# Designing a Minibinder for a Melainabacteria Nucleotidase

The site on this nucleotidase from Candidatus Melainabacteria posed a mixed chemical problem. Nonpolar side chains lay among arginines and acidic residues, so a binder had to cover greasy surface while accommodating the charges around it. The starting design, an 82-residue minibinder, approached it with two helices. All structures and binding outcomes described here were computed, not measured.

Target sequence: MVNRKFGVDIGGVLIGRENDGTDTSFFGPNYLLTTQVPQAFESIKKLREADFDVYLVSKCGASTEKKTLDWLEHHNFYDLTNVDRNRVRFCRQRAEKAGICDEIGVTHFIDDRLEVLSYLVNVEHLFLINADAKEVRRYQHFLPKVNMVRTWPEVLDLALAALVS

Starting binder: MSELEELRADARAFRQFIARLEAALARTEASLRRAIAAGNPSEAESDSTIIRALRNFIDVLTRLLKELEEEIREEERRERRQ

The predicted pose of the binder on its target:
Amino acid sequence: MVNRKFGVDIGGVLIGRENDGTDTSFFGPNYLLTTQVPQAFESIKKLREADFDVYLVSKCGASTEKKTLDWLEHHNFYDLTNVDRNRVRFCRQRAEKAGICDEIGVTHFIDDRLEVLSYLVNVEHLFLINADAKEVRRYQHFLPKVNMVRTWPEVLDLALAALVS
Amino acid sequence: MSELEELRADARAFRQFIARLEAALARTEASLRRAIAAGNPSEAESDSTIIRALRNFIDVLTRLLKELEEEIREEERRERRQ
């Protein structure tokens, strides 16, 4: 059995931020209309086809957890990606995300927060997507530990390449 | 450390990291040439993917460095006026 377990943050990584400031913002009443990060579902499906076990791991409060679960069902995430419903994990604090990753044995993790990735010290392959410039500067000492990417297809390409193994 | 000293330290760290990525890019480009010469299409495809990723990474960091260098110049101007 190949030990390839891919952890995926939800906010800003799966659920898009392009709708922020509009009537379809995830933080407003029309949250079910918030779009995915471009090509996220398709790329996750391809990771599953390449025999990655995929987990969703999100730090949020109870209200956001409920909205997130509703959003995943509404967008048919599980059927479109072939990710099992029992692969979704929620936590309330940043330190818990690292513990969840350690318990699962996560080998790859993608997040939009460089600070969050800095806590995942046992995860071999870290991907930073859509990062904020101020955060990159603040946590730049950790940059050598991550693969900085712009898009989900880049994540997929790197995860399948020999360098990232 | 003063704000200007911190900005300059950040810029040095960015430059050092970019240089390491450029060296990795050069090594991977050499690996690609060897893979092509050896008729190894799997390795050539892998090297090509890594090259694209390194170029993108360098491009993003170079843009951030330029913004930081402008911030340094502005802070230097402010300190001269005092």
């Amino acid at each position: 059995m190949v030990n390839r377990k891919f952890g995926v943050d939800i906010g800003g990584v799966l659920i898009g931020r392009e709708n922020d400031g509009t009537d379809t913002s995830f933080f407003g009443p029309n949250y079910l209309l918030t779009t995915q990060v471009p090509q996220a579902f398709e790329s996750i499906k391809k990771l599953r086809e390449a025999d990655f076990d995929v987990y969703l791991v999100s730090k949020c409060g109870a209200s956001t957890e409920k909205k997130t679960l509703d959003w995943l069902e509404h967008h048919n995430f599980y059927d479109l990606t072939n990710v099992d419903r029992n692969r979704v994990r929620f936590c309330r604090q940043r330190a818990e995300k690292a513990g969840i990753c350690d318990e699962i044995g996560v080998t790859h993790f993608i997040d939009d927060r460089l600070e969050v990735l800095s806590y995942l010290v046992n995860v071999e392959h870290l991907f930073l997507i859509n990062a904020d410039a101020k955060e990159v500067r603040r946590y730049q000492h950790f940059l050598p530990k991550v693969n900085m990417v712009r898009t989900w297809p880049e994540v997929l390409d790197l995860a399948l390449a020999a360098l990232v193994s | 450390m003063s704000e200007l000293e911190e900005l300059r330290a950040d810029a040095r760290a960015f430059r050092q990291f970019i240089a390491r990525l450029e060296a990795a890019l050069a090594r991977t480009e050499a690996s690609l040439r060897r893979a092509i010469a050896a008729g190894n299409p799997s390795e050539a495809e892998s090297d090509s993917t890594i090259i694209r990723a390194l170029r993108n990474f360098i491009d993003v960091l170079t843009r951030l460095l330029k913004e930081l260098e402008e911030e340094i110049r502005e802070e230097e101007r402010r300190e001269r006026r005092q």

A script chose the edits, and each candidate was built on and compared with the best design so far, called the template. Edits always refer to the binder, and residues numbered above 130 belong to the target.

## Around the target's A133 and R137

The first candidate carried L64F, on helix 2, where leucine had rested against the target's A133 and V136. With this edit, the binder was predicted to outbind the template by a wide margin. Phenylalanine kept those contacts and reached D132, while the binder's L61 settled against L143 and M148. The broader ring probably covered this patch more fully. L64F entered the template.

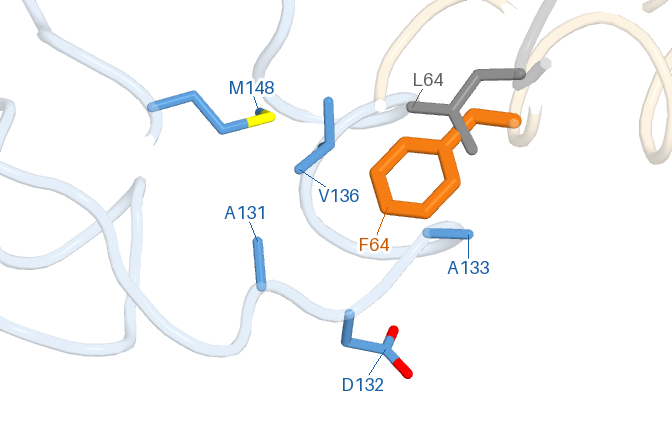
L64F beside A131, D132, A133, V136 and M148, with the old side chain in gray, the new one in orange and target residues in blue. In every panel, a dashed line is a polar contact in that particular model; only those that persist from model to model count as bonds in the text.

Next came D10Y+T49W+R52K. On helix 1, D10 had formed a salt bridge with the target's R137 and a hydrogen bond to Q140; on helix 2, T49 had lain against D157 and L158, and R52 had grazed D157. The variant was expected to be far less able to bind and was dropped. No reliable pose emerged. Lost charge pairing or crowding by the aromatics could have been responsible, but the edits were not separated.

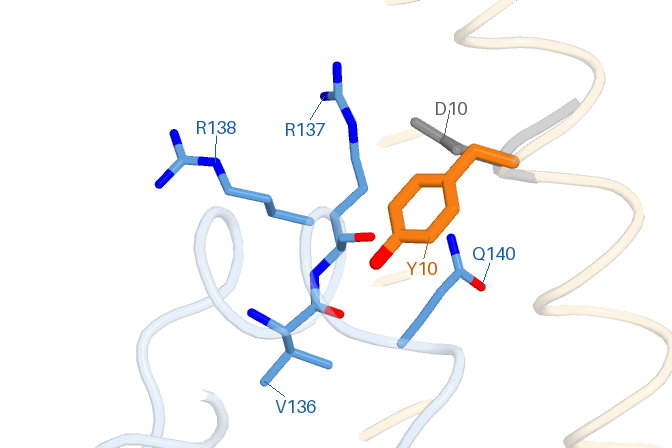
D10Y near the target's V136, R137, R138 and Q140, with the variant overlaid on the earlier pose.

E71D shortened a helix 2 glutamate that also paired with R137. Against the template, it likely tied on binding and was not kept. Aspartate made no lasting target contact, suggesting that this salt bridge contributed little, as is common for ion pairs exposed to water.

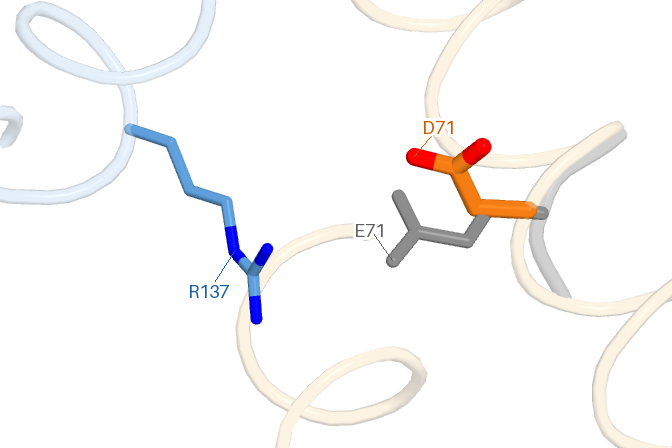
E71D and the target's R137.

## The edges near V164 and P144

S46V replaced a helix 2 serine that had no steady contact with the target. The prediction was a gain for binding. Valine met the target's V164, apparently extending the interface with a small hydrophobic contact, and the edit was carried forward.

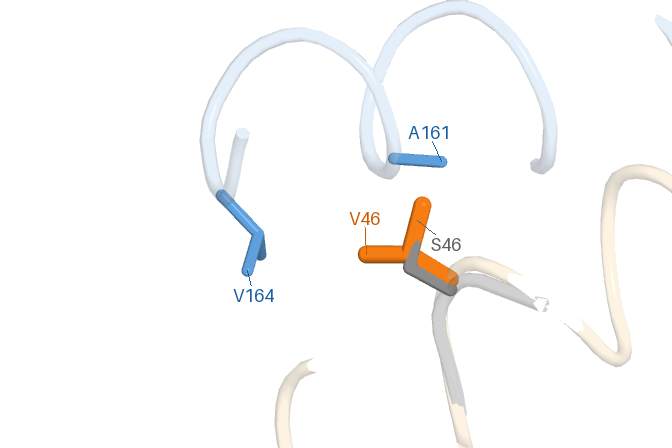
S46V near the target's A161 and V164.

F17Y added a hydroxyl to the helix 1 ring lying on the target's L143 and P144. In the model, this destabilized the complex, so the template kept phenylalanine. Tyrosine touched the same residues; elsewhere, the binder's N56 gained a hydrogen bond to R150 and D10 lost its packing against R137. These shifts did not clearly explain the loss.

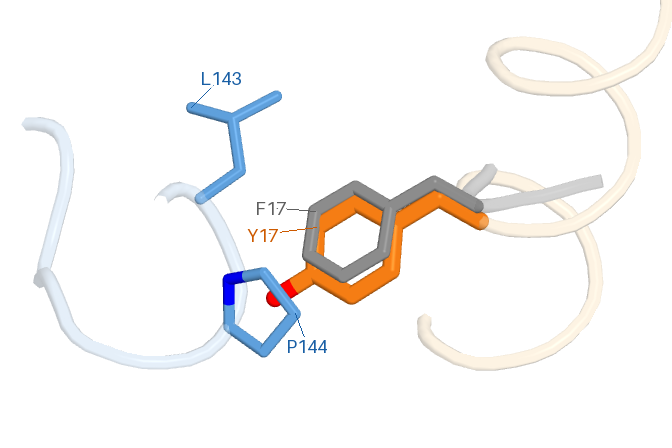
F17Y with the target's L143 and P144.

F17L put a branched aliphatic side chain in place of that same ring. Predicted affinity fell sharply, and the edit was discarded. Leucine still reached L143 and P144, although the binder's F64 lost touch with D132. A flat aromatic face may have suited this spot better, since such rings often stack well on proline.

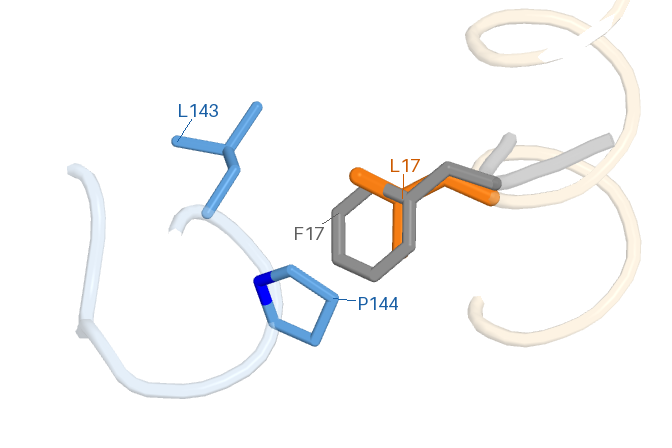
L143 and P144 of the target beside F17L.

One helical turn along, R20F replaced an arginine that only brushed P144. The resulting binder was predicted to track the template closely and was not adopted. The ring found no steady partner, so its added hydrophobic surface presumably went unused.

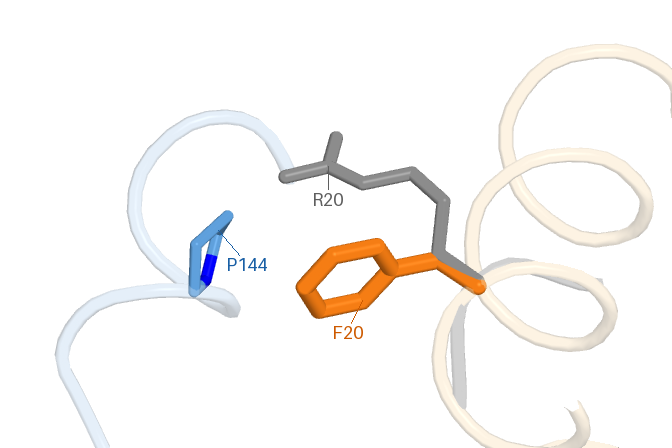
R20F and the target's P144.

## Across the face from Q140 to S165

V60T altered a helix 2 valine lying against the target's M148 and R150. This variant was expected to bind better and became the template. Threonine retained the M148 contact and hydrogen-bonded to R150, while the binder's F64 reached A131. Shaped like valine but bearing a hydroxyl, threonine plausibly suited this boundary between nonpolar and charged surface, although the hydrogen bond did not persist in later modelling.

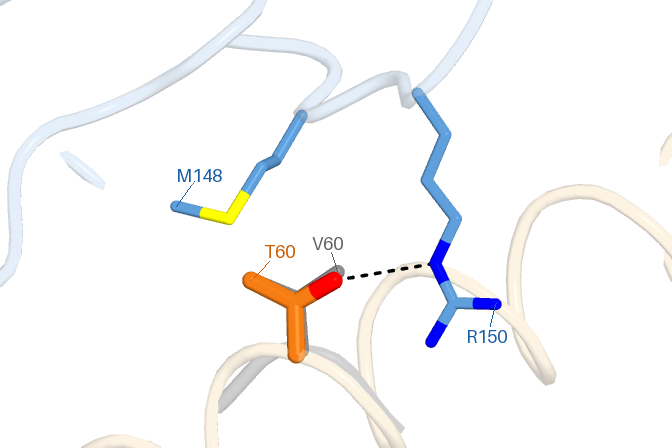
V60T with the target's M148 and R150.

A13G+F17Y+I50Y involved both helices. A13 had skimmed the target's Q140, F17 had covered L143 and P144, and I50 had lacked a steady partner. Against the template, the combination likely won on binding, and all three edits were carried forward. Y50 lay against L158 and A161 and hydrogen-bonded to S165, while G13 and Y17 touched what their predecessors had. The binder's D10 and F14 now made backbone hydrogen bonds with Q140, replacing D10's earlier bond to it.

The new Y50 contacts offered a tempting explanation, but no candidate isolated them. F17Y had been unfavorable alone, so its cost was either outweighed or altered by the new setting.

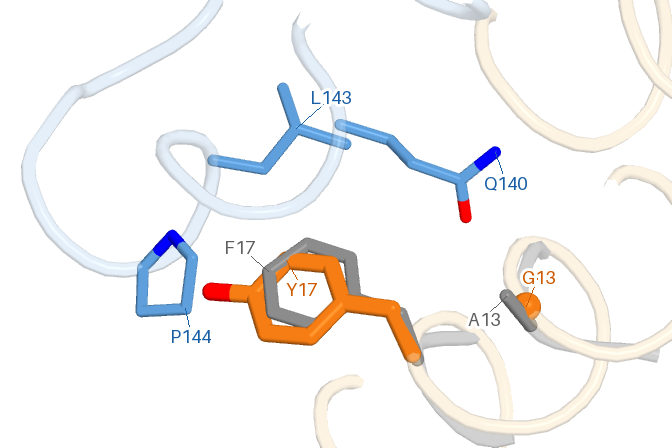
F17Y and A13G near the target's Q140, L143 and P144.

V46T+L61R+F64R made three nonpolar positions on helix 2 polar or charged. V46 had touched the target's V164, L61 had touched L143 and M148, and F64 had spanned A131, D132, A133 and V136. The model read this as a large loss for binding, and the template stood. No dependable pose was found. Burying arginines against mostly nonpolar surface was probably costly, though blame could not be assigned to one edit.

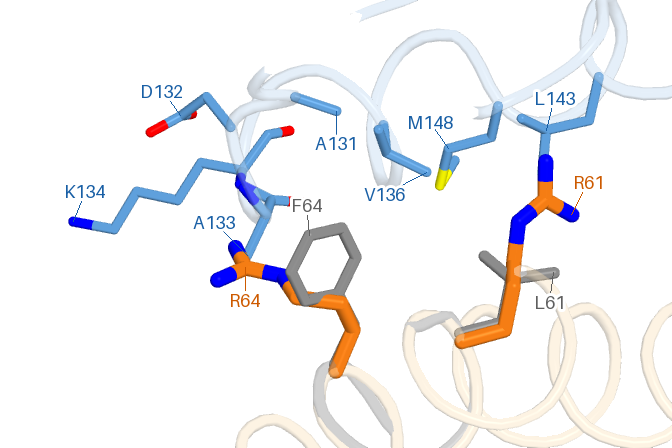
F64R and L61R, overlaid on the earlier pose, near target residues including A133, V136, L143 and M148.

## The central patch and its neighbors

A53H enlarged a helix 2 alanine that sat against the target's L158. The modelled stability of the complex was essentially unchanged, and alanine stayed. Histidine kept L158, reached N147 and hydrogen-bonded to E154. The cost of stripping water from these polar groups may have cancelled the benefit of pairing them.

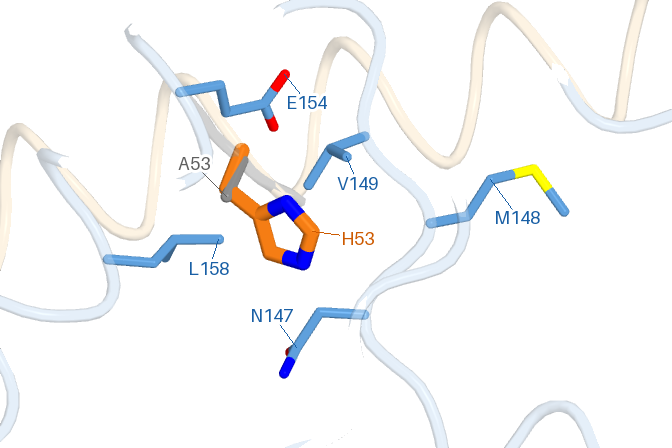
A53H among target residues including N147, E154 and L158.

A53H+F57M+E71D joined two earlier edits to a change at F57, a helix 2 ring that lay on L143 and M148. As before, A53 had touched L158 and E71 had paired with R137. Predicted affinity stayed level, and the candidate was set aside. H53 touched N147 and L158, M57 retained only M148, and D71 had no steady partner. The binder also lost the F14 backbone bond to Q140 and the Y50 contact with A161. The remaining interface seemed able to absorb these changes.

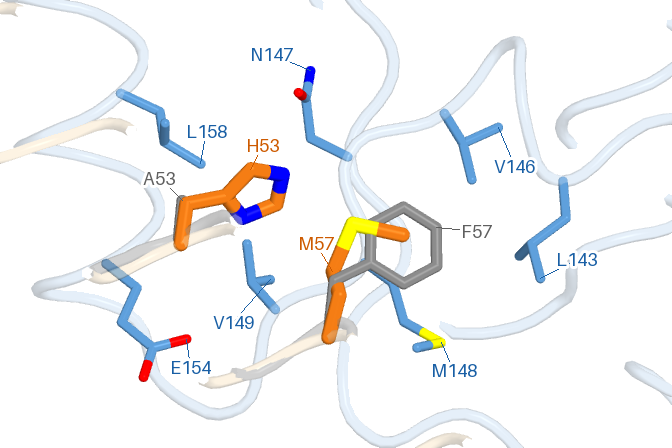
A53H and F57M near target residues including L143, N147, M148 and L158.

D10R+L61E+E71M removed both acids that paired with the target's R137, along with D10's backbone bond partner role at Q140 if the helix moved, and placed a charge where L61 had met L143 and M148. With these edits, the binder was predicted to underperform the template badly, and they were rejected. It adopted a different pose in which none of the new residues held a steady contact. Repulsion from R137 and a carboxylate facing nonpolar surface were both plausible causes.

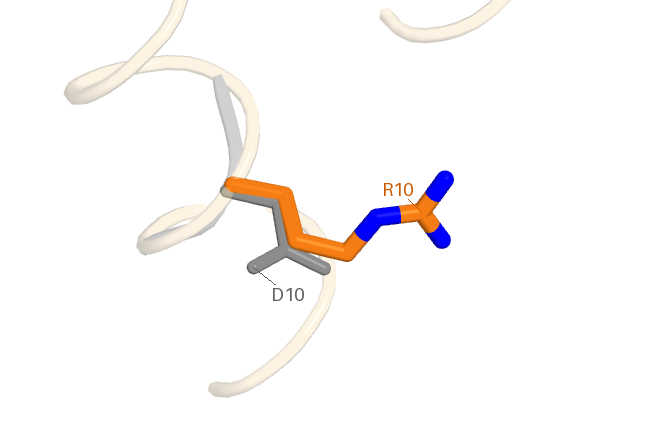
D10R with the old binder overlaid on the new pose, and no target residue near enough to draw.

F57M was then tried alone, replacing the ring on L143 and M148. It was expected to leave the binder about as able to bind and was not retained. Methionine held M148, but neither it nor the binder's L61 touched L143. A flexible nonpolar chain apparently served as an adequate substitute.

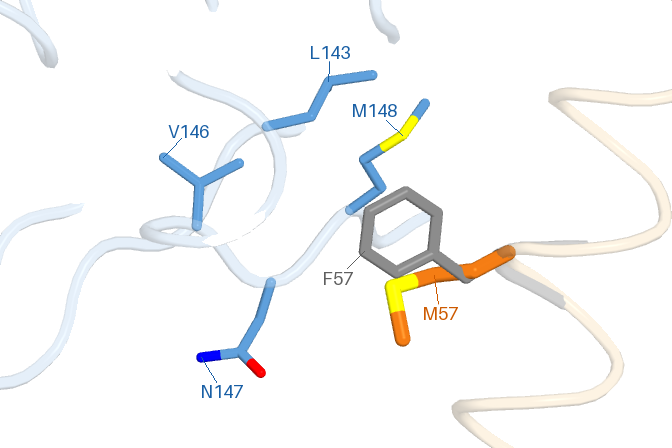
F57M beside the target's L143, V146, N147 and M148.

F14K changed a helix 1 ring that had lain across the target's V136, R137 and Q140, with a backbone hydrogen bond to Q140. Against the template, it likely lost heavily on binding and was discarded. The pose changed, leaving lysine without a steady partner. Losing the aromatic surface while bringing positive charge near R137 probably removed an anchor.

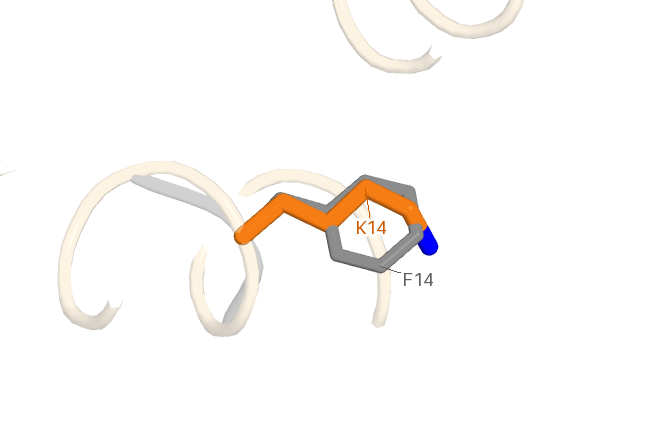
F14K with the old binder overlaid on the new pose, and no target residue within drawing range.

D59E lengthened the helix 2 acid that formed a salt bridge with the target's R150. The prediction made it a non-event for binding, so aspartate remained. Glutamate preserved the bridge, suggesting that either length could reach the flexible arginine.

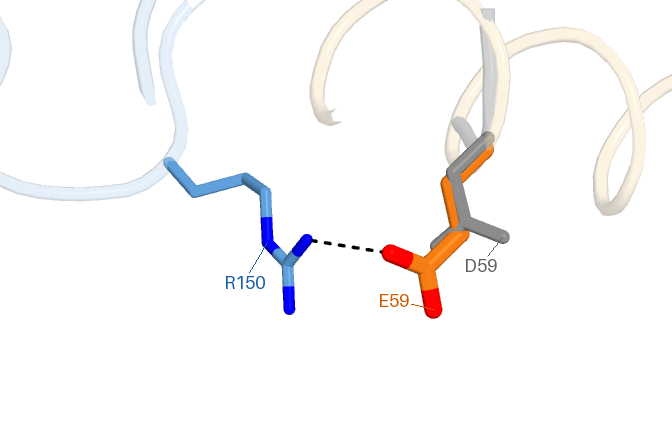
D59E and the target's R150.

F57L returned to the ring covering the target's L143 and M148. It greatly destabilized the modelled complex and was not kept. No trustworthy pose was obtained, so contacts offered no explanation. Because methionine had been tolerated, aromaticity alone was unlikely to be the issue; the shorter, branched leucine may have lacked the reach or shape required.

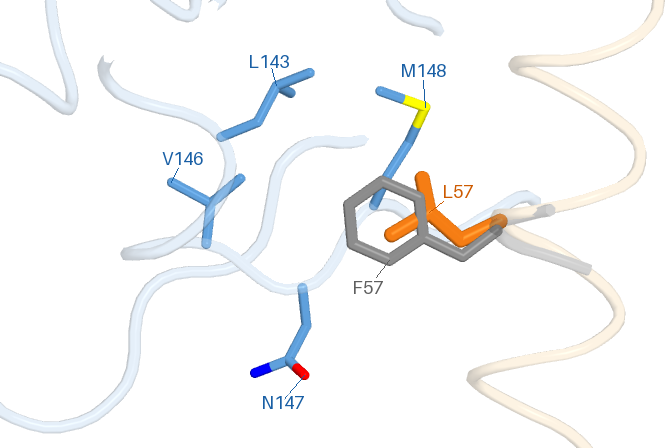
F57L overlaid on the earlier pose, near the target's L143, V146, N147 and M148.

## The far end of helix 1

I36T replaced an isoleucine with no steady target contact. Predicted affinity held level, and the edit was not adopted. Threonine made no contact either, consistent with a position outside the interface.

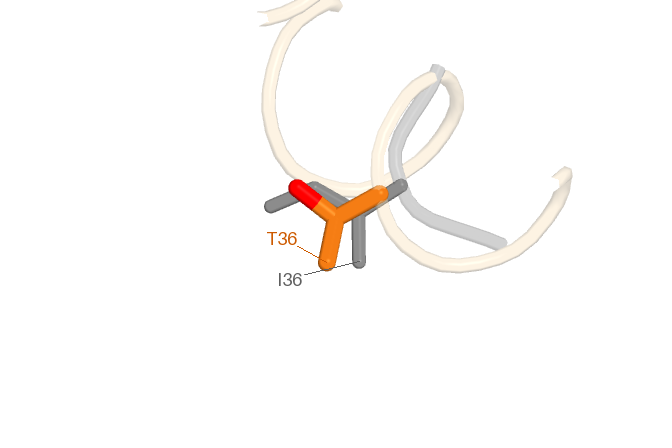
I36T, with no target residue close enough to draw.

## What the target favored

The best design overall was the template formed by A13G+F17Y+S46V+I50Y+V60T+L64F. It was predicted to bind far better than the starting design, with a confidently modelled interface.

Final binder: MSELEELRADARGFRQYIARLEAALARTEASLRRAIAAGNPSEAEVDSTYIRALRNFIDTLTRFLKELEEEIREEERRERRQ

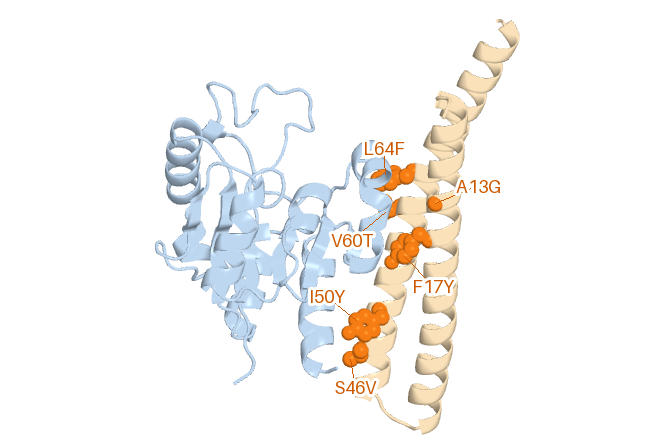
The whole final complex, with the target in pale blue, the binder in pale orange and side chains differing from the start as orange spheres.

The predictions favored broad nonpolar anchors: phenylalanine at binder position 14 against the target's V136, R137 and Q140, phenylalanine at 64 over A131 to A133 and V136, and an aromatic at 17 on L143 and P144. Phenylalanine beat tyrosine at 17 in the only direct comparison. The patch around M148 favored phenylalanine or methionine at 57 and threonine at 60, with leucine at 61 alongside. Valine at 46 extended coverage to V164, and tyrosine at 50 reached L158, A161 and S165, though its benefit was seen only in combination.

Among the charged positions, either acid served at 59 opposite R150, and the salt bridge from 71 appeared dispensable. Aspartate at 10 remained the cautious choice opposite R137, although it was never changed alone. The predictions argued against lysine at 14, leucine at 17 or 57, and combinations that put charge at 61 or 64. Larger side chains that merely added contacts, as at 53, or found none, as at 20, brought no predicted gain.